# Reading a minibinder's interface with a DUF6475 protein

Target, a DUF6475 domain-containing protein from Betaproteobacteria (possibly one domain of it): MIDADKPALFELVGNVYSFYAREASVFVFNVWWEAVKAYDLDAVSQAFSRHCANPDSGQFLPKPADVVKMLHGSTQDAALQAWAKVDRAVRGVGTWASVAFDDPLIHRVLHDMGGWSPLGRKEEREWPFLASEFVNRYRGYRGRSERPEYPPILLGDADAHNGRIGAEAGTPVLIGDAGRAALVVAGGACRPLVEFHRPEVLSLSAQSQQALLASAGIDEDMVALS

Starting binder, an 82-residue miniprotein: SDEEEANRLIGAIQIWRIILDGRRHVLRVETVRRKASSRVAALAELTFPDGTTRFAPAMQVTVDASDQSIAEALLYQALASR

Here is the predicted structure of the unmutated complex.
């Protein structure tokens, strides 16, 4: 949250206390602010709603610790899912190719950690420490209301080399939701309102299949490219 | 054999009807992947209401991408190509 959200938080807290036939003091309002100011107001509001609707906990006035625990668990889950995506990409795509994830916070955190391409050279014993560092940094950014600046493309070894000799970077491999990854590459540019209708599906000729693989730069030389 | 099956190509053409800025467009998407691969190759041709076309050149996406999300990425790329 930002300081401009503070009156809305106090109104929310006051309404929650009134629901439980209680009144909050100025001290209580400030305790809530200090406890939850690192999170978005919408996330805090949803956490209150979940608490109040829970048949076990909803009988009791929520304490700041109850809401913080709920928000921490949600942020942790998001960070673990983001790391799993990075791990799968390193193992499945490799770090030779440049990539773009469907989540700009992945780009920010990997940039802070020294970039995408070095991950392919890390030893297995380093991996748990990288995971822990990534998760902690990702959670820090996830709790903020403003999106940080981030690199639109995470350069792989091939494009890092080409950049040193003045060549242009190739098209990155889009990871996860391809539409969202494309928006990440574009820096979050405004997108037109678009409706997709059910597609007609047809066969693609063997010749066209081979041509498309070649155009994309997917080689046919090894069976186990996993 | 396991090697032949792992390298077997799975390709398709998808003809998407889309409404963009209140007007009908057609997005012709081609996809291909090897059965065992983690990557999908895709390209598209966007046809405007006046019959002109723009191309989204071949890109790679991970195999977990949905058909519609691939179509969205190709649409955005075709629109950006001017």
């Amino acid at each position: 949250m930002i300081d401009a959200d503070k009156p809305a938080l106090f109104e929310l807290v006051g309404n929650v206390y009134s629901f439980y036939a209680r009144e909050a003091s100025v001290f209580v309002f400030n305790v809530w602010w200090e406890a939850v100011k690192a999170y978005d107001l919408d996330a805090v509001s949803q956490a209150f709603s979940r608490h109040c609707a829970n048949p076990d906990s909803g009988q009791f006035l929520p304490k700041p610790a109850d809401v913080v625990k709920m928000l921490h668990g949600s942020t942790q889950d998001a960070a673990l899912q983001a790391w799993a995506k990075v791990d799968r990409a390193v193992r499945g795509v490799g770090t030779w190719a440049s990539v773009a994830f469907d989540d700009p916070l992945i780009h920010r955190v990997l940039h802070d950690m020294g970039g995408w391409s070095p991950l392919g050279r890390k030893e297995e014993r380093e991996w748990p420490f990288l995971a822990s560092e990534f998760v902690n940094r990702y959670r820090g950014y996830r709790g903020r209301s403003e999106r940080p600046e981030y690199p639109p493309i995470l350069l792989g070894d091939a494009d890092a080399h080409n950049g040193r000799i003045g060549a242009e970077a190739g098209t990155p491999v889009l990871i996860g939701d391809a539409g969202r990854a494309a928006l990440v590459v574009a820096g979050g540019a405004c997108r037109p309102l678009v409706e997709f209708h059910r597609p007609e599906v047809l066969s693609l000729s063997a010749q066209s299949q081979q041509a498309l693989l070649a155009s994309a730069g997917i080689d046919e030389d090894m069976v186990a490219l996993s | 054999s396991d090697e032949e099956e792992a390298n077997r190509l799975i390709g398709a053409i998808q003809i998407w009807r889309i409404i963009l800025d209140g007007r009908r467009h057609v997005l012709r998407v081609e996809t291909v992947r090897r059965k065992a691969s983690s990557r999908v190759a895709a390209l598209a041709e966007l046809t405007f209401p006046d019959g002109t076309t723009r191309f989204a050149p071949a890109m790679q996406v991970t195999v977990d991408a949905s058909d519609q999300s691939i179509a969205e990425a190709l649409l955005y790329q075709a629109l950006a190509s001017r």

The binder's first strand pairs with the target's Glu195 to Leu202, and its fifth with target Leu174. Its second helix lies against target Phe196 and Ala178, while its sheet meets the target helix carrying Gln209, Leu212 and Leu213.

All structures and binding outcomes here come from computation, not measurement. Each candidate mutates the best binder so far, called the reference, and is compared with it.

## 1. E30D + A71F + E72D

Binder Glu30 rests against target Leu204. Ala71 and Glu72 meet target Phe196, with Glu72 near the like-charged target Asp177. What do shorter acids and an added ring do?

Prediction: Affinity falls sharply, and no reliable pose emerges. Phe71 may crowd the target's ring, or the aspartates may fall short of their partners.

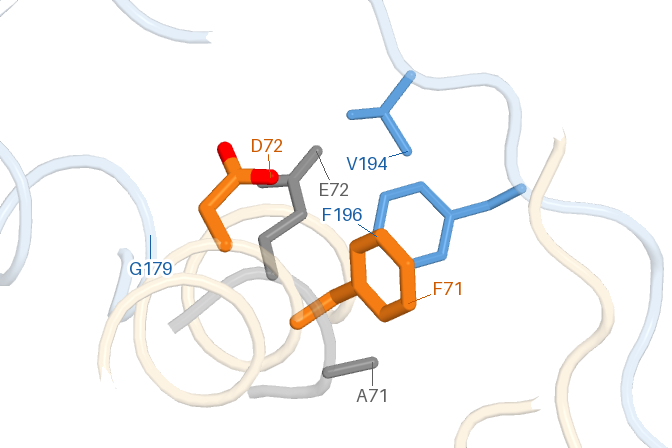
E72D and A71F are overlaid on the reference pose near Gly179, Val194 and Phe196, with old side chains gray, new ones orange and target residues blue. Throughout, dashed lines are the polar contacts of just the one model drawn; only those that persist from model to model count as bonds in the text.

## 2. I13N + R17I + I19V

Binder Ile13, Arg17 and Ile19 form backbone hydrogen bonds with target Leu202, His197 and Glu195, respectively. Ile13 also nestles against target Leu202 to Leu204. How do new side chains fare along this strand?

Prediction: The candidate ranks far lower, its placement uncertain. Backbone bonds remain chemically possible, but polar Asn13 probably suits the target's leucines poorly.

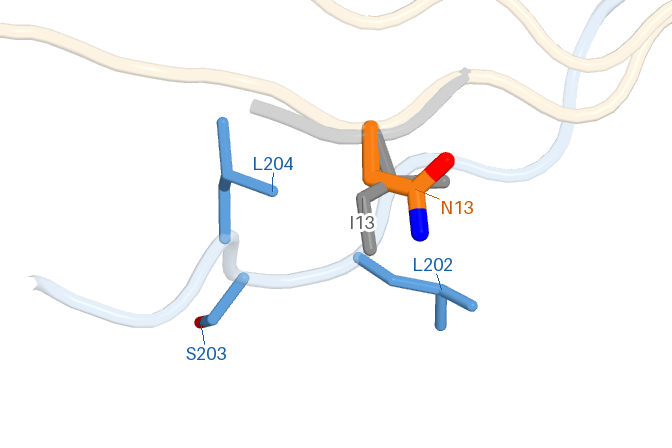
I13N is overlaid on the reference pose beside target Leu202, Ser203 and Leu204.

## 3. R17H + A58I + A71E

Binder Arg17 pairs with target His197, Ala58 meets target Ser215 and Ala216, and Ala71 faces target Phe196. What follows from a histidine and two larger side chains?

Prediction: These mutations are expected to reduce affinity greatly, and no dependable complex is modelled. Both alanines may occupy tight spaces, which would also fit the A71F candidate.

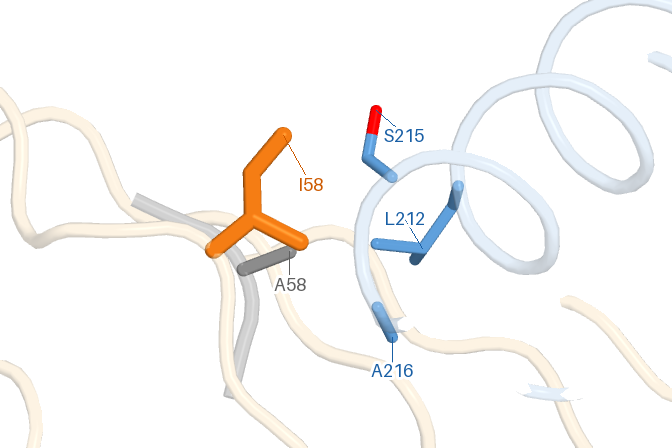
A58I is overlaid on the reference pose near target Leu212, Ser215 and Ala216.

## 4. R17V + Q60A + L75N

Besides changing Arg17, this alters binder Gln60, which contacts target Val173 and Ile218 and hydrogen-bonds to the Leu174 and Ala216 backbones. Binder Leu75 covers target Val194 and Phe196. How do smaller side chains compare?

Prediction: Binding is much weaker in the model, with no settled pose. Alanine lacks glutamine's reach, and asparagine is a poor hydrophobic partner. All three Arg17 replacements have fared badly, though never alone.

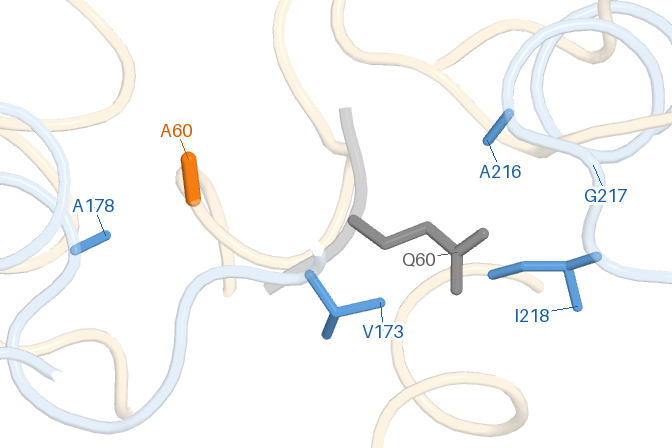
Q60A is overlaid on the reference pose near target Val173, Ala216 and Ile218.

## 5. S38P + Y76F

Binder Ser38 hydrogen-bonds to the target's Gly92 backbone, and Tyr76 lies against target Gly179 and Leu183. What happens without their hydroxyls?

Prediction: The candidate ranks lower. Pro38 has no stable contact, and Phe76 only grazes target Val194. Binder Ala6 and Arg39 reach target Val223 and Asp221, but Arg39 loses its bond to target Val93, and Gln60 releases target Val173 and Leu174. That disrupted strand pairing may explain the drop.

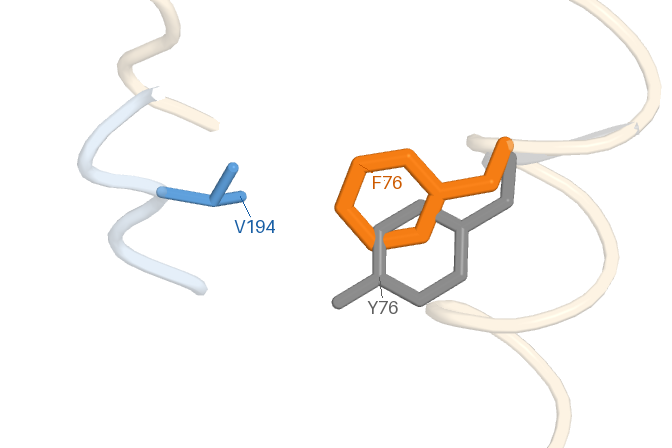
Y76F appears near target Val194, with the reference binder overlaid on the new pose.

## 6. R39H + Y76E

Binder Arg39 hydrogen-bonds to the target's Val93 backbone, while Tyr76 meets target Gly179 and Leu183. What do histidine and glutamate bring?

Prediction: Affinity falls and the binder shifts. His39 brushes target Ile218, and Glu76 finds no lasting partner. Binder Asp21 gains a backbone bond with target Leu193, but Gln60 again loses target Val173 and Leu174. Tyrosine may help seat the binder's helix.

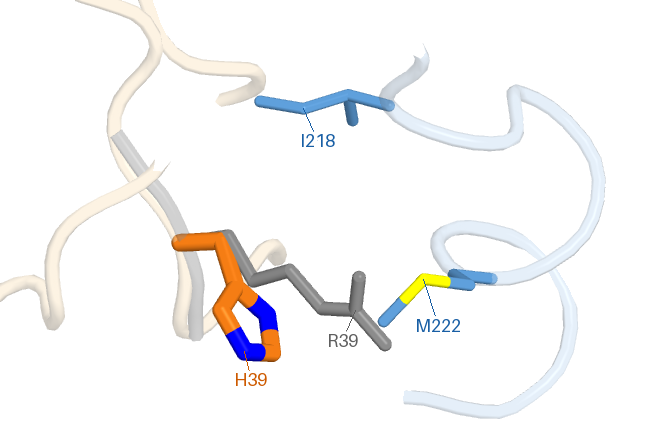
R39H appears near target Ile218 and Met222, with the reference binder overlaid on the new pose.

## 7. I19L + V61I

Binder Ile19 pairs with target Glu195, and Val61 sits against target Leu174 and Ala178. What is the effect of two conservative swaps?

Prediction: The pair is predicted to impair binding, leaving the pose unresolved. Both residues stay hydrophobic, so shape may matter, but no contacts are available to explain the result.

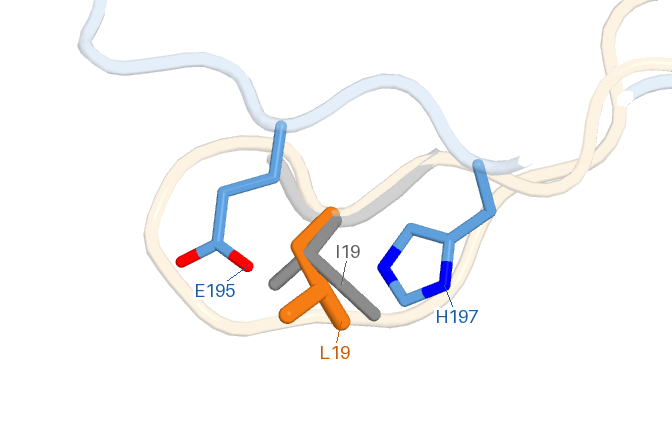
I19L is overlaid on the reference pose beside target Glu195 and His197.

## 8. I13K + Q68V + Y76A

Binder Ile13 lies along target Leu202 to Leu204, Gln68 touches target Phe196, and Tyr76 meets target Gly179 and Leu183. Where do a lysine and two smaller residues lead?

Prediction: The candidate ranks far lower and has no trustworthy placement. A charge beside the target's leucines and the missing tyrosine ring are both plausible costs.

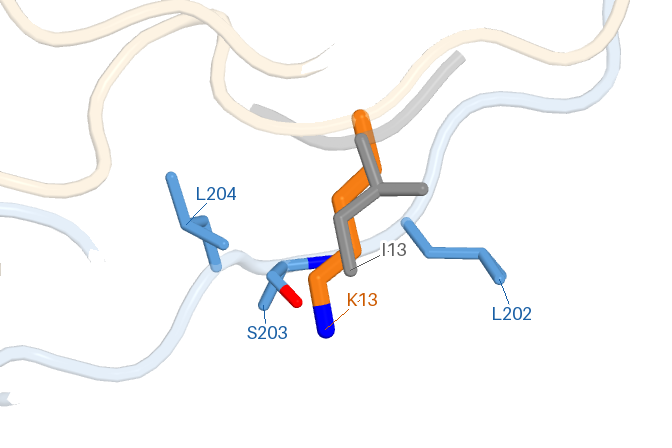
I13K is overlaid on the reference pose beside target Leu202, Ser203 and Leu204.

## 9. G11V + I13E + D21R

Binder Gly11 skims target Leu204 and Gln209, Ile13 lines target Leu202 to Leu204, and Asp21 brushes target Leu193. How do added bulk and altered charges play out?

Prediction: Affinity drops steeply, with no convincing pose. Neutral, positive and negative polar residues at position 13 have all accompanied large losses, suggesting a hydrophobic preference.

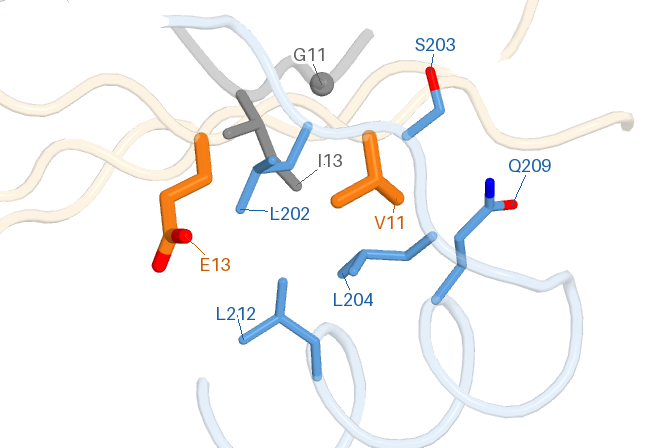
I13E and G11V are shown near target Leu202, Leu204, Gln209 and Leu212.

## 10. E3K + G11F + A41L

Binder Glu3 has no regular target partner, Gly11 skims target Leu204 and Gln209, and Ala41 meets target Leu212. What comes of a charge reversal and two bulkier hydrophobes?

Prediction: The mutations are predicted to impair binding severely, and docking is uncertain. As with G11V, added bulk may hold the target's helix away.

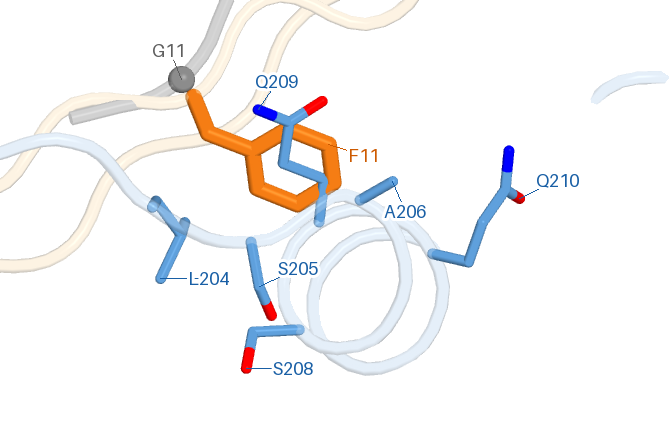
G11F is overlaid on the reference pose near target Leu204, Ala206 and Gln209.

## 11. V32A + R39L

Binder Val32 contacts target Gln209, Leu212 and Leu213, and Arg39 bonds to the target's Val93 backbone. What happens when one shrinks and the other turns hydrophobic?

Prediction: Affinity rises greatly, making this the new reference. Ala32 keeps the same partners, and Leu39 meets target Ile218. Binder Leu9 trades target Leu213 for Ala206, while the Ile10 and Gly11 backbones gain hydrogen bonds to target Gln209. Alanine may let the helix settle closer, although neither mutation is tested alone.

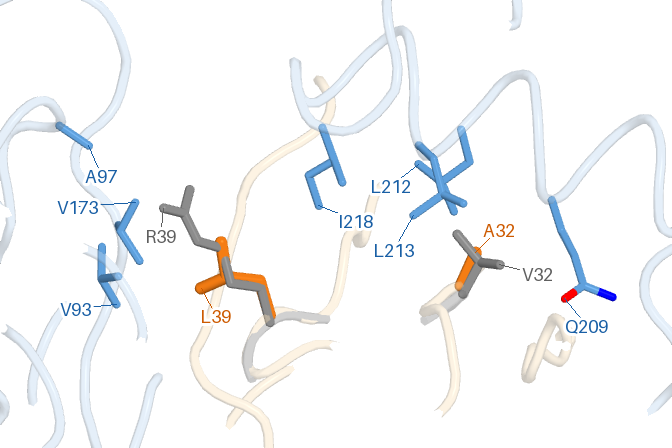
V32A and R39L are shown near target Val93, Gln209, Leu212, Leu213 and Ile218.

## 12. Q14L + S38P + L39R

Binder Gln14 lightly touches target Pro199 to Val201, Ser38 bonds to target Gly92, and Leu39 contacts target Ile218. How does arginine's return fare alongside leucine and proline?

Prediction: The candidate ranks lower, so the reference stays. Leu14 meets target Pro199, and Pro38 touches Gly92 without the hydrogen bond. Arg39 keeps target Ile218, regains Val93 and forms a salt bridge with Asp221, while binder Leu75 loses target Phe196. These contacts do not clearly explain the decline.

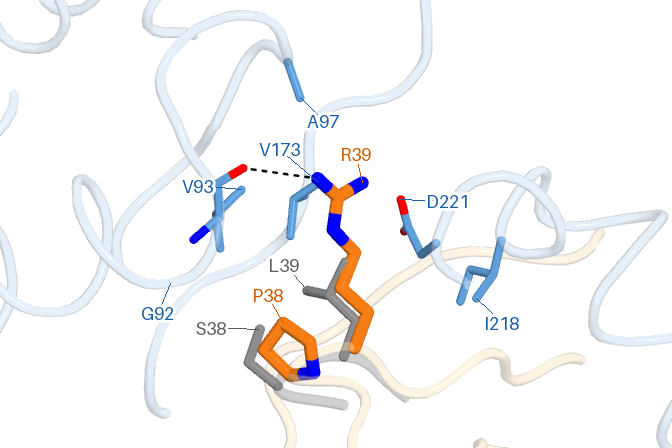
L39R and S38P are shown near target Gly92, Val93, Ile218 and Asp221.

## 13. T31K + A32G

Binder Thr31 grazes target Leu204 and Leu212, and Ala32 meets target Gln209, Leu212 and Leu213. What about trimming position 32 further, beside a lysine?

Prediction: Affinity falls a long way, and no clear pose remains. Glycine removes the contacting methyl group and may loosen the strand, though Lys31 could also be responsible.

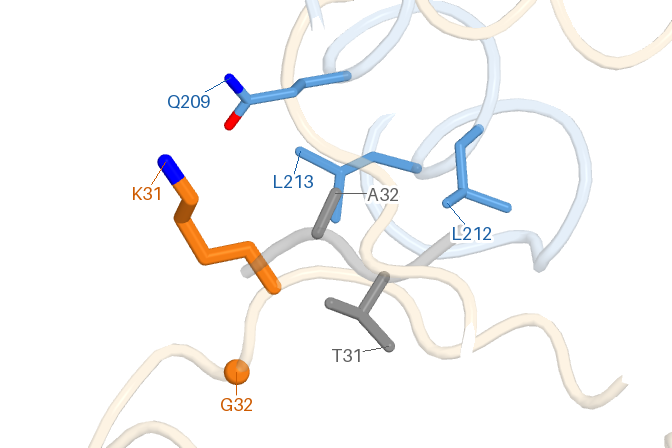
A32G and T31K are overlaid on the reference pose near target Gln209, Leu212 and Leu213.

## 14. A65S + Q77F + A80R

Binder Ala65 brushes target Gly176 and Ala178, while Gln77 and Ala80 have no persistent target contacts. What do larger residues do here?

Prediction: The set is expected to enhance affinity and becomes the reference. Ser65 hydrogen-bonds to the target's Ala178 backbone, Phe77 rests on target Leu174 and Ala182, and Arg80 skims target Val185 and Ala186. Binder Met59 also gains target Thr171 and Leu174, and Ser69 bonds to target Asp177. The benefit plausibly combines hydrophobic cover with new hydrogen bonds.

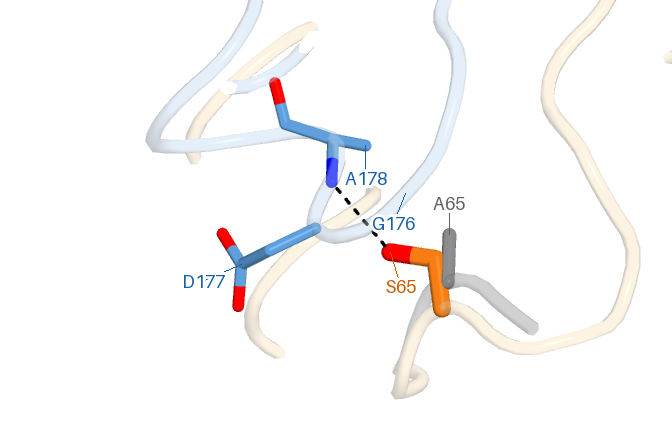
A65S is shown beside target Gly176, Asp177 and Ala178.

## 15. Q14L + S38P + L43K

Binder Gln14 lightly touches target Pro199 to Val201, Ser38 now only grazes target Gly92, and Leu43 contacts target Leu212. How do Q14L and S38P fare with a different companion?

Prediction: This combination is predicted to improve binding and is carried forward. Leu14 meets target Pro199, Pro38 stays marginal, and Lys43 retains target Leu212, presumably through its hydrocarbon stem. Binder Ile15 and Asp64 gain target Leu202 and Gly176, while Leu75 loses target Phe196. The contrast with candidate 12 casts suspicion on L39R, but the references differ too.

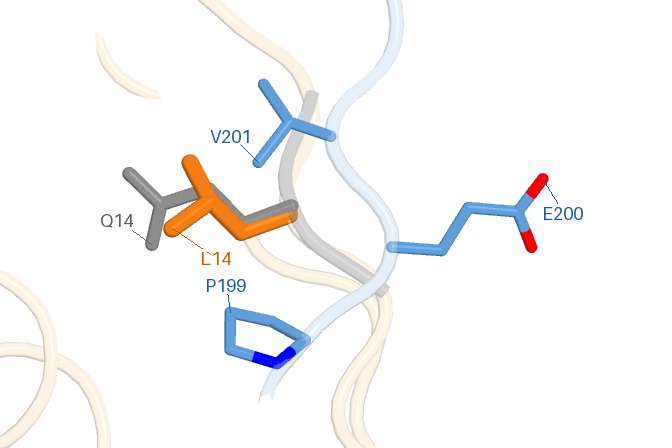
Q14L is shown beside target Pro199, Glu200 and Val201.

## The resulting design

Candidate 15 is the overall best, with a confidently modelled interface and predicted binding far above the start. It carries Q14L + V32A + S38P + R39L + L43K + A65S + Q77F + A80R.

Final binder: SDEEEANRLIGAILIWRIILDGRRHVLRVETARRKASPLVAAKAELTFPDGTTRFAPAMQVTVDSSDQSIAEALLYFALRSR

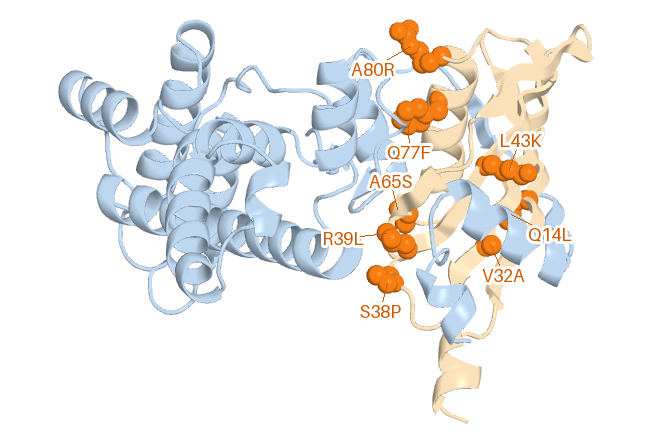
The final complex shows the target in pale blue, the binder in pale orange and side chains changed from the start as orange spheres.

## What this target wants

The predictions favor backbone pairing of binder positions 13, 15, 17 and 19 with target Glu195 to Leu202, and of Gln60 and Thr62 with target Leu174. They favor hydrophobic Ile13 beside the target's leucines, with Arg17 and Ile19 retained. Binder Trp16, Ile18, Gln68, Ala71 and Glu72 surround target Phe196.

Small side chains appear to suit binder positions 11, 32, 41 and 58 against the target's Gln209 to Ala216 helix, with alanine preferred at 32. Leucine at 39, serine at 65 and aromatic Tyr76 and Phe77 also feature in the highest-ranked design.

The predictions disfavor polar residues at 13, bulk at 11 or 71, glycine at 32 and replacing Tyr76. Because every mutation came with others, each single-position preference remains an inference.